# Minibinder variants against a DUF2493 domain-containing protein from Methanosarcinales

Target sequence: MDRIAFTGHRHLRAAEVAPALASIHAAYPDAIWITGGAIGLDSHAAEYARTHGIPLWLILPFPQKVMTAKWNAAQIAMLRAHIAYCSKLSVLAPVYKASVYQDRNIRMVDLSSLLCAFFDGSPGGTGNCVRYARSKGHPIRMCL

Starting binder sequence: LRITIRDGWVEFEANGKTLEYPASDDLVQDLIEFLLSRSASDSDDSDDSDDDDALFERLLALA

Predicted starting complex, target first:
Amino acid sequence: MDRIAFTGHRHLRAAEVAPALASIHAAYPDAIWITGGAIGLDSHAAEYARTHGIPLWLILPFPQKVMTAKWNAAQIAMLRAHIAYCSKLSVLAPVYKASVYQDRNIRMVDLSSLLCAFFDGSPGGTGNCVRYARSKGHPIRMCL
Amino acid sequence: LRITIRDGWVEFEANGKTLEYPASDDLVQDLIEFLLSRSASDSDDSDDSDDDDALFERLLALA
């Protein structure tokens, strides 16, 4: 069974990524989707999985209270819905530590057979995830 | 409730959902020790499913 990890920028909106998410679903109709619980692309991929009945694994760096401390109510509600829907929920550390975000990226890639990256080339967590996957020769689909 | 410990991770599986935490998490270790001490007691409570549901919901709340 294919396991597809998603990484992508926080600024991407659902409408921008929906065609690529649909294309990935059509190419891998039996895959499990793996997301990191962040706002933006992570949230849109998880919502697509939930609304299309795709099995979802969530790999969170911290508990909800820690990772959503500065999120708005709609973002928190979306994450709660995804947690309720997912079949696997992983939480990597009990308290904030900046290095855990990369640990989350590593866990997602290592659990997956393919990384789908919504990466525009700018520095940040998405680029760090792509760089890790490349260093392992991991299959990557570039989706932007 | 099924509990699996492997490769530095602890998985709690119930009701079609798996919760995964690092084995080094202190709250998770305290919970495992509590469960093991409960199993070692002379209590033979056949209604463990309600306790397991409560435990799983508590673990989900920690996430």

All structures and binding outcomes below came from computation, and none was measured in an experiment.

## 1. K17R/Y21W

The K17R/Y21W variant was predicted to lose affinity relative to its parent, the best design so far, and was dropped. Both replacements lay in the binder's third strand. R17 kept the lysine's hydrogen bonds to the target backbone at I83, A84 and C86, while W21 added target P63 to the tyrosine's contact with V91. Binder P22 and D25 reached target A93 and P94, but binder W9 left target R107 and binder E11 lost its salt bridge to target K88. The bulkier residues may have shifted the fit, though neither could be blamed alone.

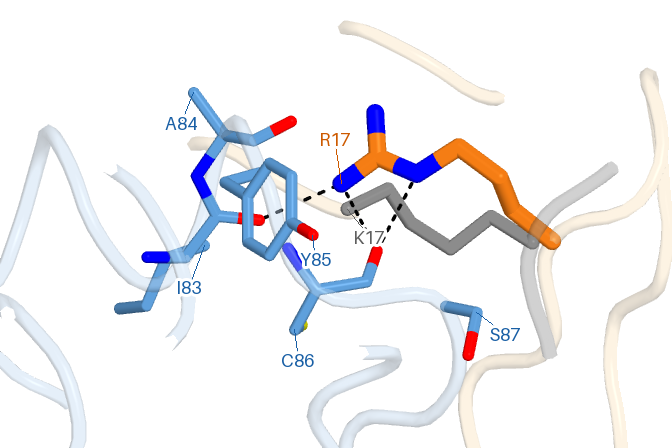
K17R beside target I83 to S87, with the old side chain in gray, the new one in orange and target residues in blue. In every panel, a dashed line is a polar contact in that particular model; a bond that most other predictions lack is treated as absent in the text.

## 2. K17E/P22Y

Checked in silico, K17E/P22Y looked like a major downgrade, with no reliable placement on the target. In the parent, K17 hydrogen-bonded to the backbone at the end of a target helix, and P22 rested against target L92. Glutamate cannot donate such bonds and would probably be repelled by the carbonyl oxygens there, although removing the rigid proline may also have hurt.

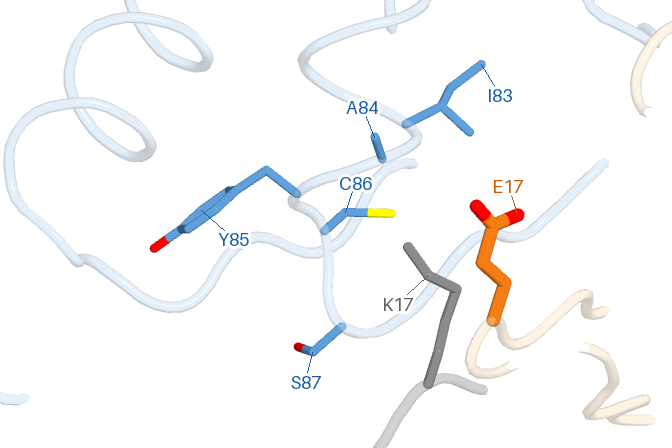
K17E with target I83, A84, Y85, C86 and S87.

## 3. E20D/A63K

Computationally, the binder carrying E20D/A63K bound far less favorably than the parent, and its position was uncertain. Binder E20 had paired its backbone with target L89 and V91 and formed salt bridges with K88 and R107. The terminal A63 had touched target L89 and bonded to the backbone of Q64. Aspartate tends to suit strands poorly and lysine put a charge by a hydrophobic patch, so either could have been responsible.

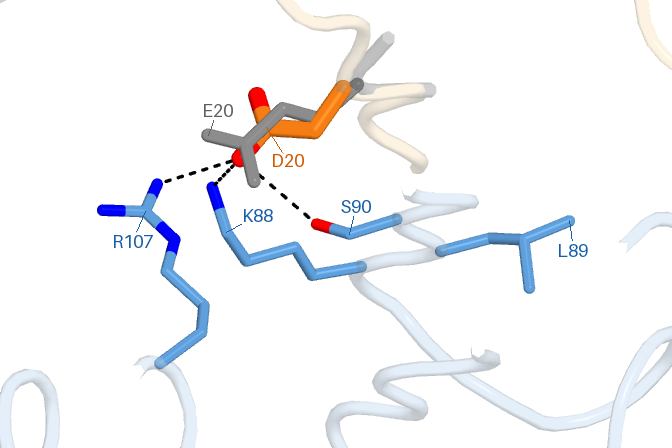
E20D with target K88, L89, S90 and R107.

## 4. G16A

The G16A variant was expected to keep about the parent's affinity and was not adopted. This binder loop position only grazed target S87 with either residue. Binder E20 gained a backbone hydrogen bond involving target S90, without evident benefit.

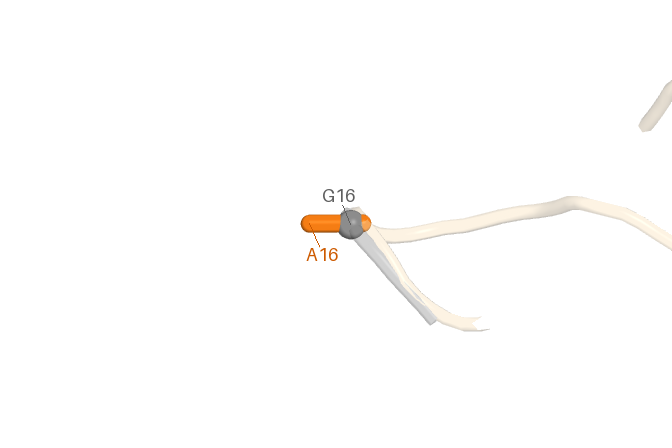
G16A, with no target residue near enough to be drawn.

## 5. L62W/A63V

An in silico check of L62W/A63V suggested a wash, so the parent stayed. At the end of the binder's second helix, L62 had only brushed target P63, whereas W62 lay against P63, V91 and P94. Binder V63 kept the alanine's contacts and added target V91. Why the extra hydrophobic packing brought no predicted gain was unclear; the replacements may have offset each other.

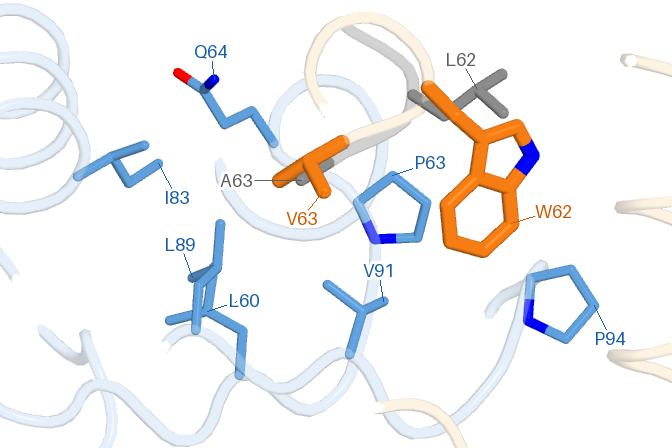
L62W and A63V with target L60, P63, Q64, I83, L89, V91 and P94.

## 6. E11N/E20T

In the model, the binder carrying E11N/E20T bound much less favorably than the parent and could not be placed with confidence. The replacements removed acids from the binder's second and third strands. Both had formed salt bridges with target K88, and E20 also with R107. Without a dependable structure, lost charge pairing could not be separated from an effect on the binder's own sheet.

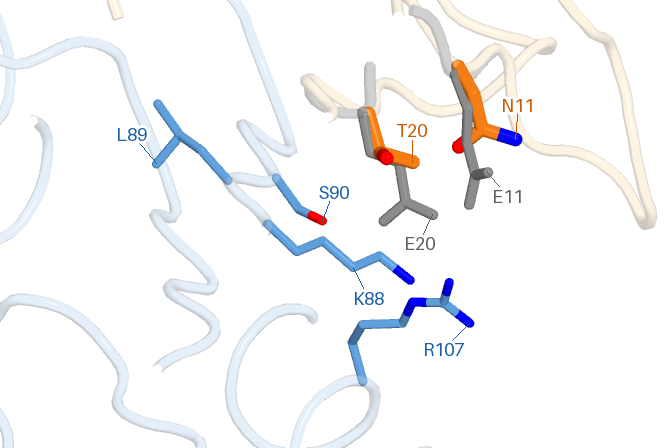
E11N and E20T with target K88, L89, S90 and R107.

## 7. G16Q/E20M

The G16Q/E20M variant was predicted to lose affinity, and its binding geometry was unresolved. Methionine put a nonpolar chain at binder position 20, facing the polar target residues K88, S90 and R107. Glutamine might instead have strained the binder loop, although alanine had been tolerated there.

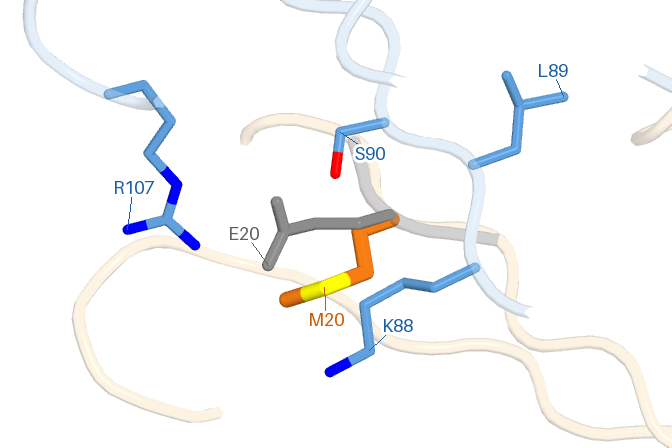
E20M with target K88, L89, S90 and R107.

## 8. L60V

Checked in silico, L60V looked like a downgrade. Binder L60, in the second helix, had lightly touched target I83 and L89, and the shorter valine reached only I83. So faint a contact was a thin explanation, and valine's lower preference for helices may have contributed.

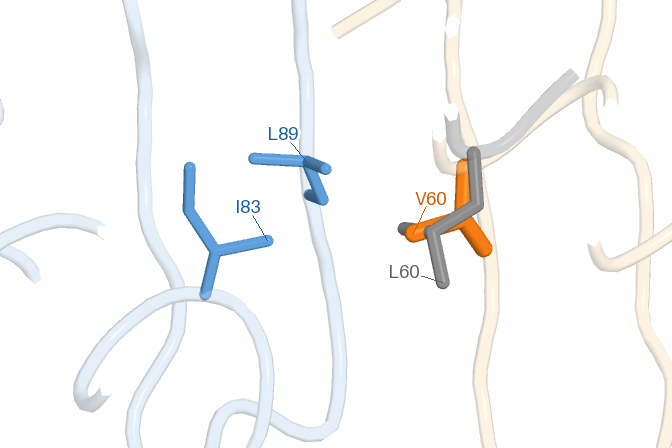
Binder L60V with target I83 and L89.

## 9. L19V/A63Y

Computationally, the binder carrying L19V/A63Y bound far worse than the parent, with no trustworthy arrangement of the complex. Binder L19, in the third strand, and the terminal A63 had both leaned on target L89. Shortening one may have left a gap, while enlarging the other may have crowded the site.

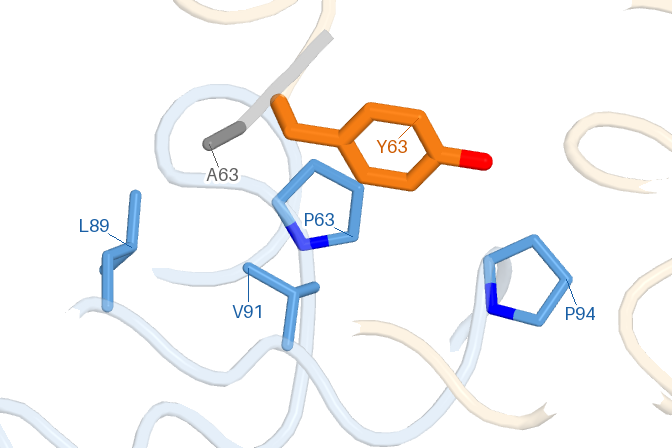
A63Y with target P63, L89, V91 and P94.

## 10. K17E/A63L

The K17E/A63L variant was expected to lose much of the parent's affinity, and it too lacked a credible binding position. Binder K17E again removed the donor to the target backbone at I83, A84 and C86, while leucine added bulk near target L89. Both variants with E17 had now fared very badly, which suggested a need for lysine's chemistry, though neither isolated it.

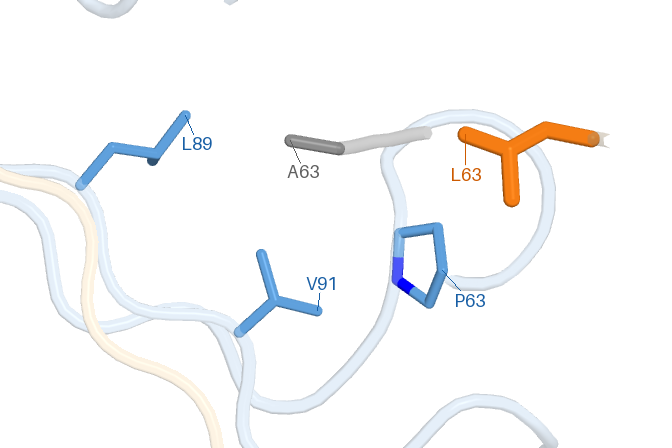
A63L, laid onto the parent's pose, with target P63, L89 and V91.

## 11. Y21F

An in silico check of Y21F pointed to an upgrade, and it became the parent. Both rings packed against target V91 from the binder's third strand, so the contacts did not explain the gain. Plausibly, phenylalanine suited this hydrophobic spot because it kept the ring's size without a hydroxyl needing water or a partner.

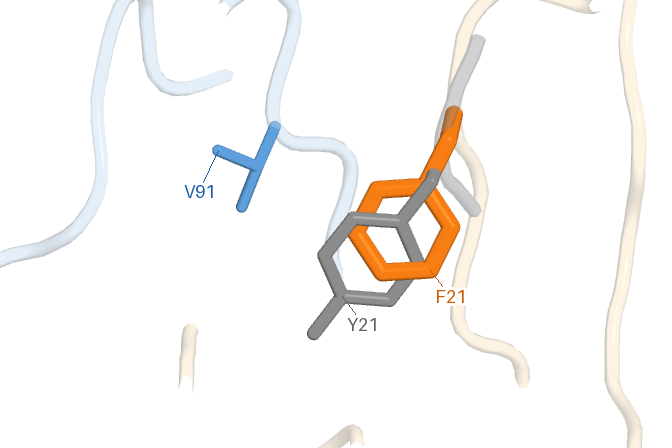
Y21F with target V91.

## 12. V10I/L27E

In the model, the binder carrying V10I/L27E bound much less favorably than the parent and found no well-defined position. Neither V10, in the binder's second strand, nor L27, in its first helix, had made lasting contact with the target. The damage was probably indirect, perhaps from a charge disturbing the binder's hydrophobic core.

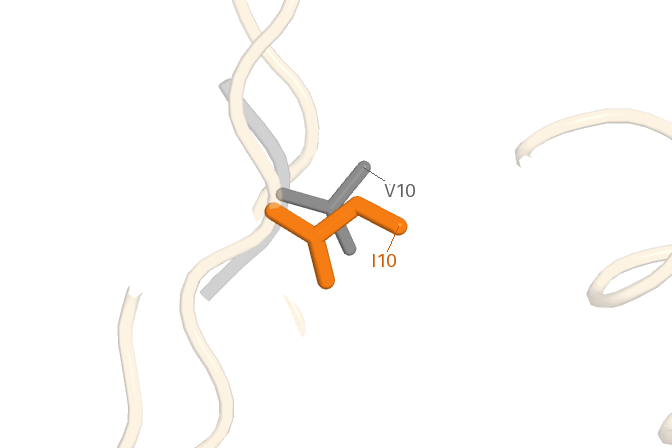
V10I, laid onto the parent's pose, with no target residue near enough to be drawn.

## 13. E20W/F21W

The E20W/F21W variant was predicted to lose affinity heavily, and its placement was unreliable. Adjacent tryptophans now occupied the binder strand that had paired with target L89 and V91, and their bulk may have obstructed that pairing. W21 had also appeared in the unfavorable first variant, again alongside another replacement.

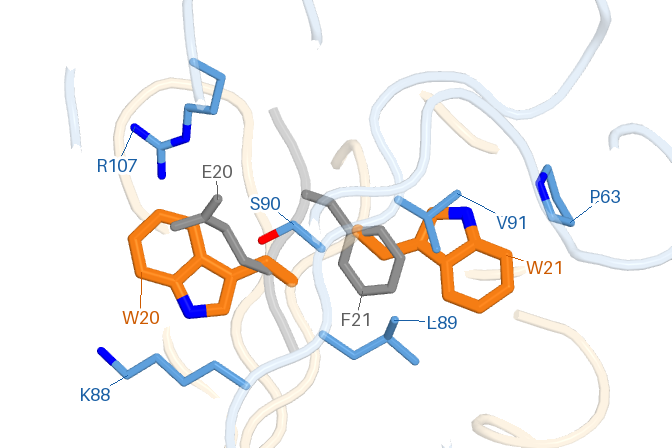
E20W and F21W with target P63, K88, L89, S90, V91 and R107.

## 14. E20S/L62Y

Checked in silico, E20S/L62Y looked like an upgrade, and both replacements were carried forward. Binder S20 gave up the salt bridges to target K88 and R107 but kept the backbone pairing with L89 and V91 and the packing on S90. Binder Y62 settled against target P63, which leucine had only skimmed; aromatic rings often stack well on proline.

Elsewhere, binder K17 reached target S87, binder D25 met target P94, and binder L60 formed a backbone hydrogen bond to target Q64. Binder W9 left target R107, and the salt bridge from binder E11 to target K88 disappeared. Those charge pairs thus appeared dispensable, which weakened lost charge as an explanation for earlier results.

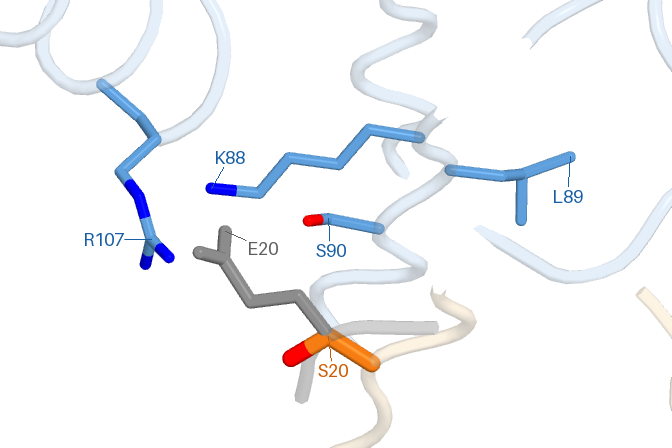
E20S with target K88, L89, S90 and R107.

## 15. A14L/S20K

Computationally, the binder carrying A14L/S20K bound more favorably than the parent and replaced it. Position 14, in the binder's second strand, made no persistent target contact before or after. Binder K20 preserved the serine's backbone pairing and contact with target S90, despite bringing a positive charge near target R107, and binder K17 added packing on target C86. The contacts offered little explanation. Leucine may have steadied the binder's fold, but its effect was not isolated.

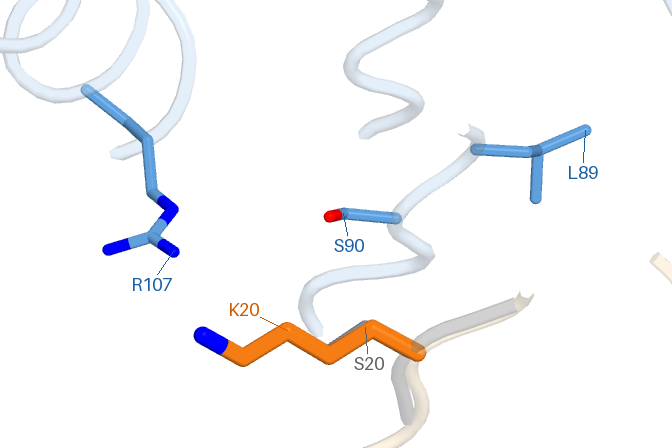
S20K with target L89, S90 and R107.

## 16. Y62L

The Y62L variant was expected to lose affinity sharply, so tyrosine stayed. Back at binder position 62, leucine made only glancing contact with target P63, and binder A61 lost a backbone hydrogen bond to target Q64. A new contact between binder P22 and target P94 did not compensate. This single reversion isolated the tyrosine's value and suggested that its ring held the helix end against the target.

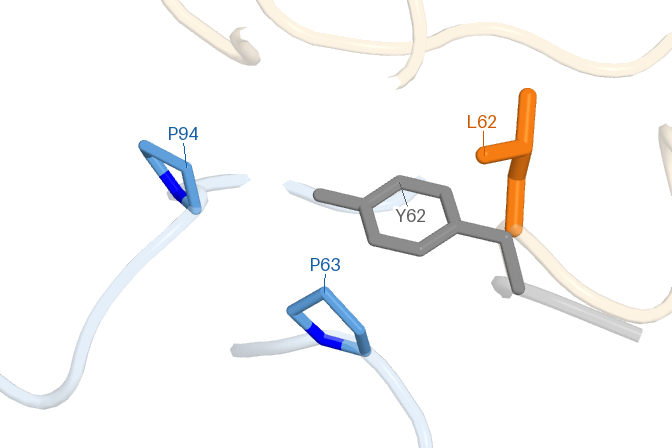
Y62L with target P63 and P94.

## 17. D42T

An in silico check of D42T suggested a wash, and it was not kept. Neither residue at this binder loop position engaged the target steadily, consistent with the charge there mattering little.

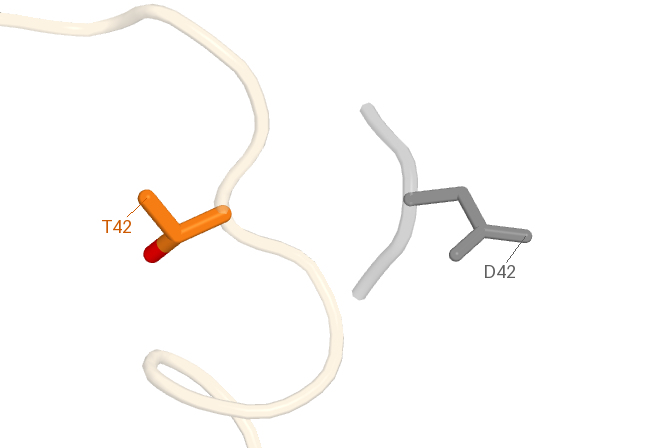
D42T, with the old binder laid onto the new pose and no target residue near enough to be drawn.

## 18. E33A/Y62L

In the model, the binder carrying E33A/Y62L bound far less favorably than the parent. Position 33, in the binder's first helix, had no stable target contact with either residue. As with Y62L alone, packing on target P63 faded and binder A61 lost its bond to target Q64, so the missing tyrosine probably accounted for the result.

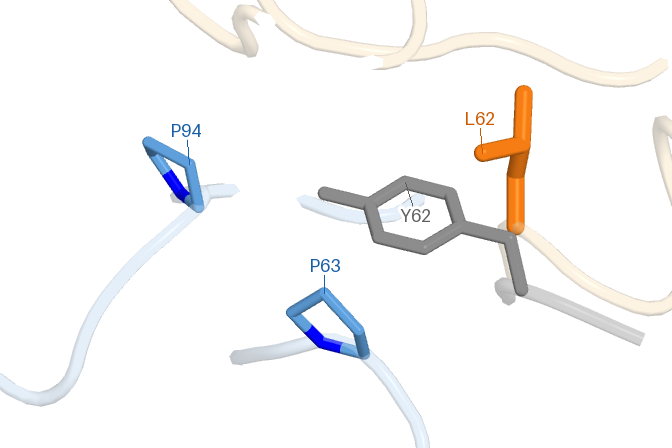
Y62L with target P63 and P94.

## 19. I32L/Y62L

The I32L/Y62L variant was predicted to lose affinity, though less severely than Y62L alone, and was dropped. Binder L62 again loosened the contacts at target P63 and Q64, while binder P22 gained target P94 and binder A63 gained target I83. Position 32, in the binder's first helix, stayed out of steady contact, so any cushioning by I32L was presumably indirect.

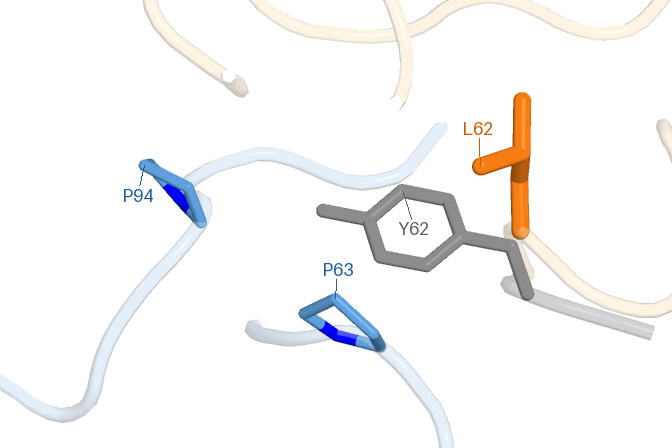
Y62L with target P63 and P94.

## The final design and what the target favors

The best design was variant 15, which carried A14L/E20K/Y21F/L62Y relative to the start. It was predicted to bind far better than the starting binder, with a confidently modelled interface.

Final binder sequence: LRITIRDGWVEFELNGKTLKFPASDDLVQDLIEFLLSRSASDSDDSDDSDDDDALFERLLAYA

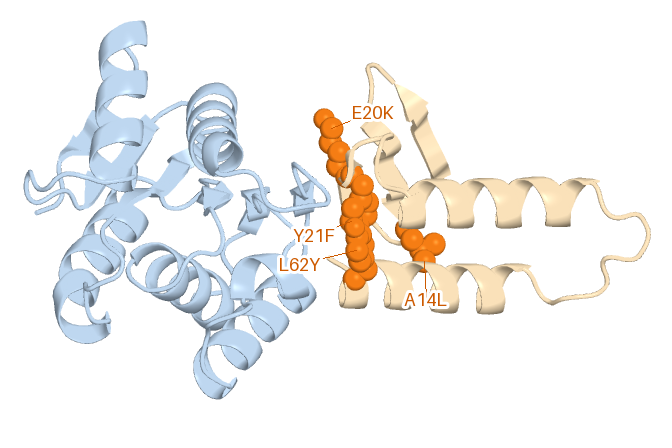
The final complex, with the target in pale blue, the binder in pale orange and the side chains that differ from the start as orange spheres.

The predictions favored a binder strand paired with the target backbone at S87, L89 and V91, through binder positions 18 and 20. At position 20, serine and lysine served without salt bridges, whereas aspartate, threonine, methionine and tryptophan appeared only in unfavorable double replacements. Along that strand, the models favored lysine at 17 to bond with the target backbone at I83, A84 and C86, and phenylalanine at 21 against target V91. Binder W9 and P22 covered target L92.

The other anchor was the binder's C-terminal end, with tyrosine at 62 on target P63 and nearby backbone bonds to target Q64. Y62 and F21 had the clearest support, each from a single replacement.

The predictions argued against leucine at binder position 62 and valine at 60. Less firmly, because these came paired with other replacements, they discouraged an acid at 17 or 27, tryptophan at 21, and anything larger than valine at 63.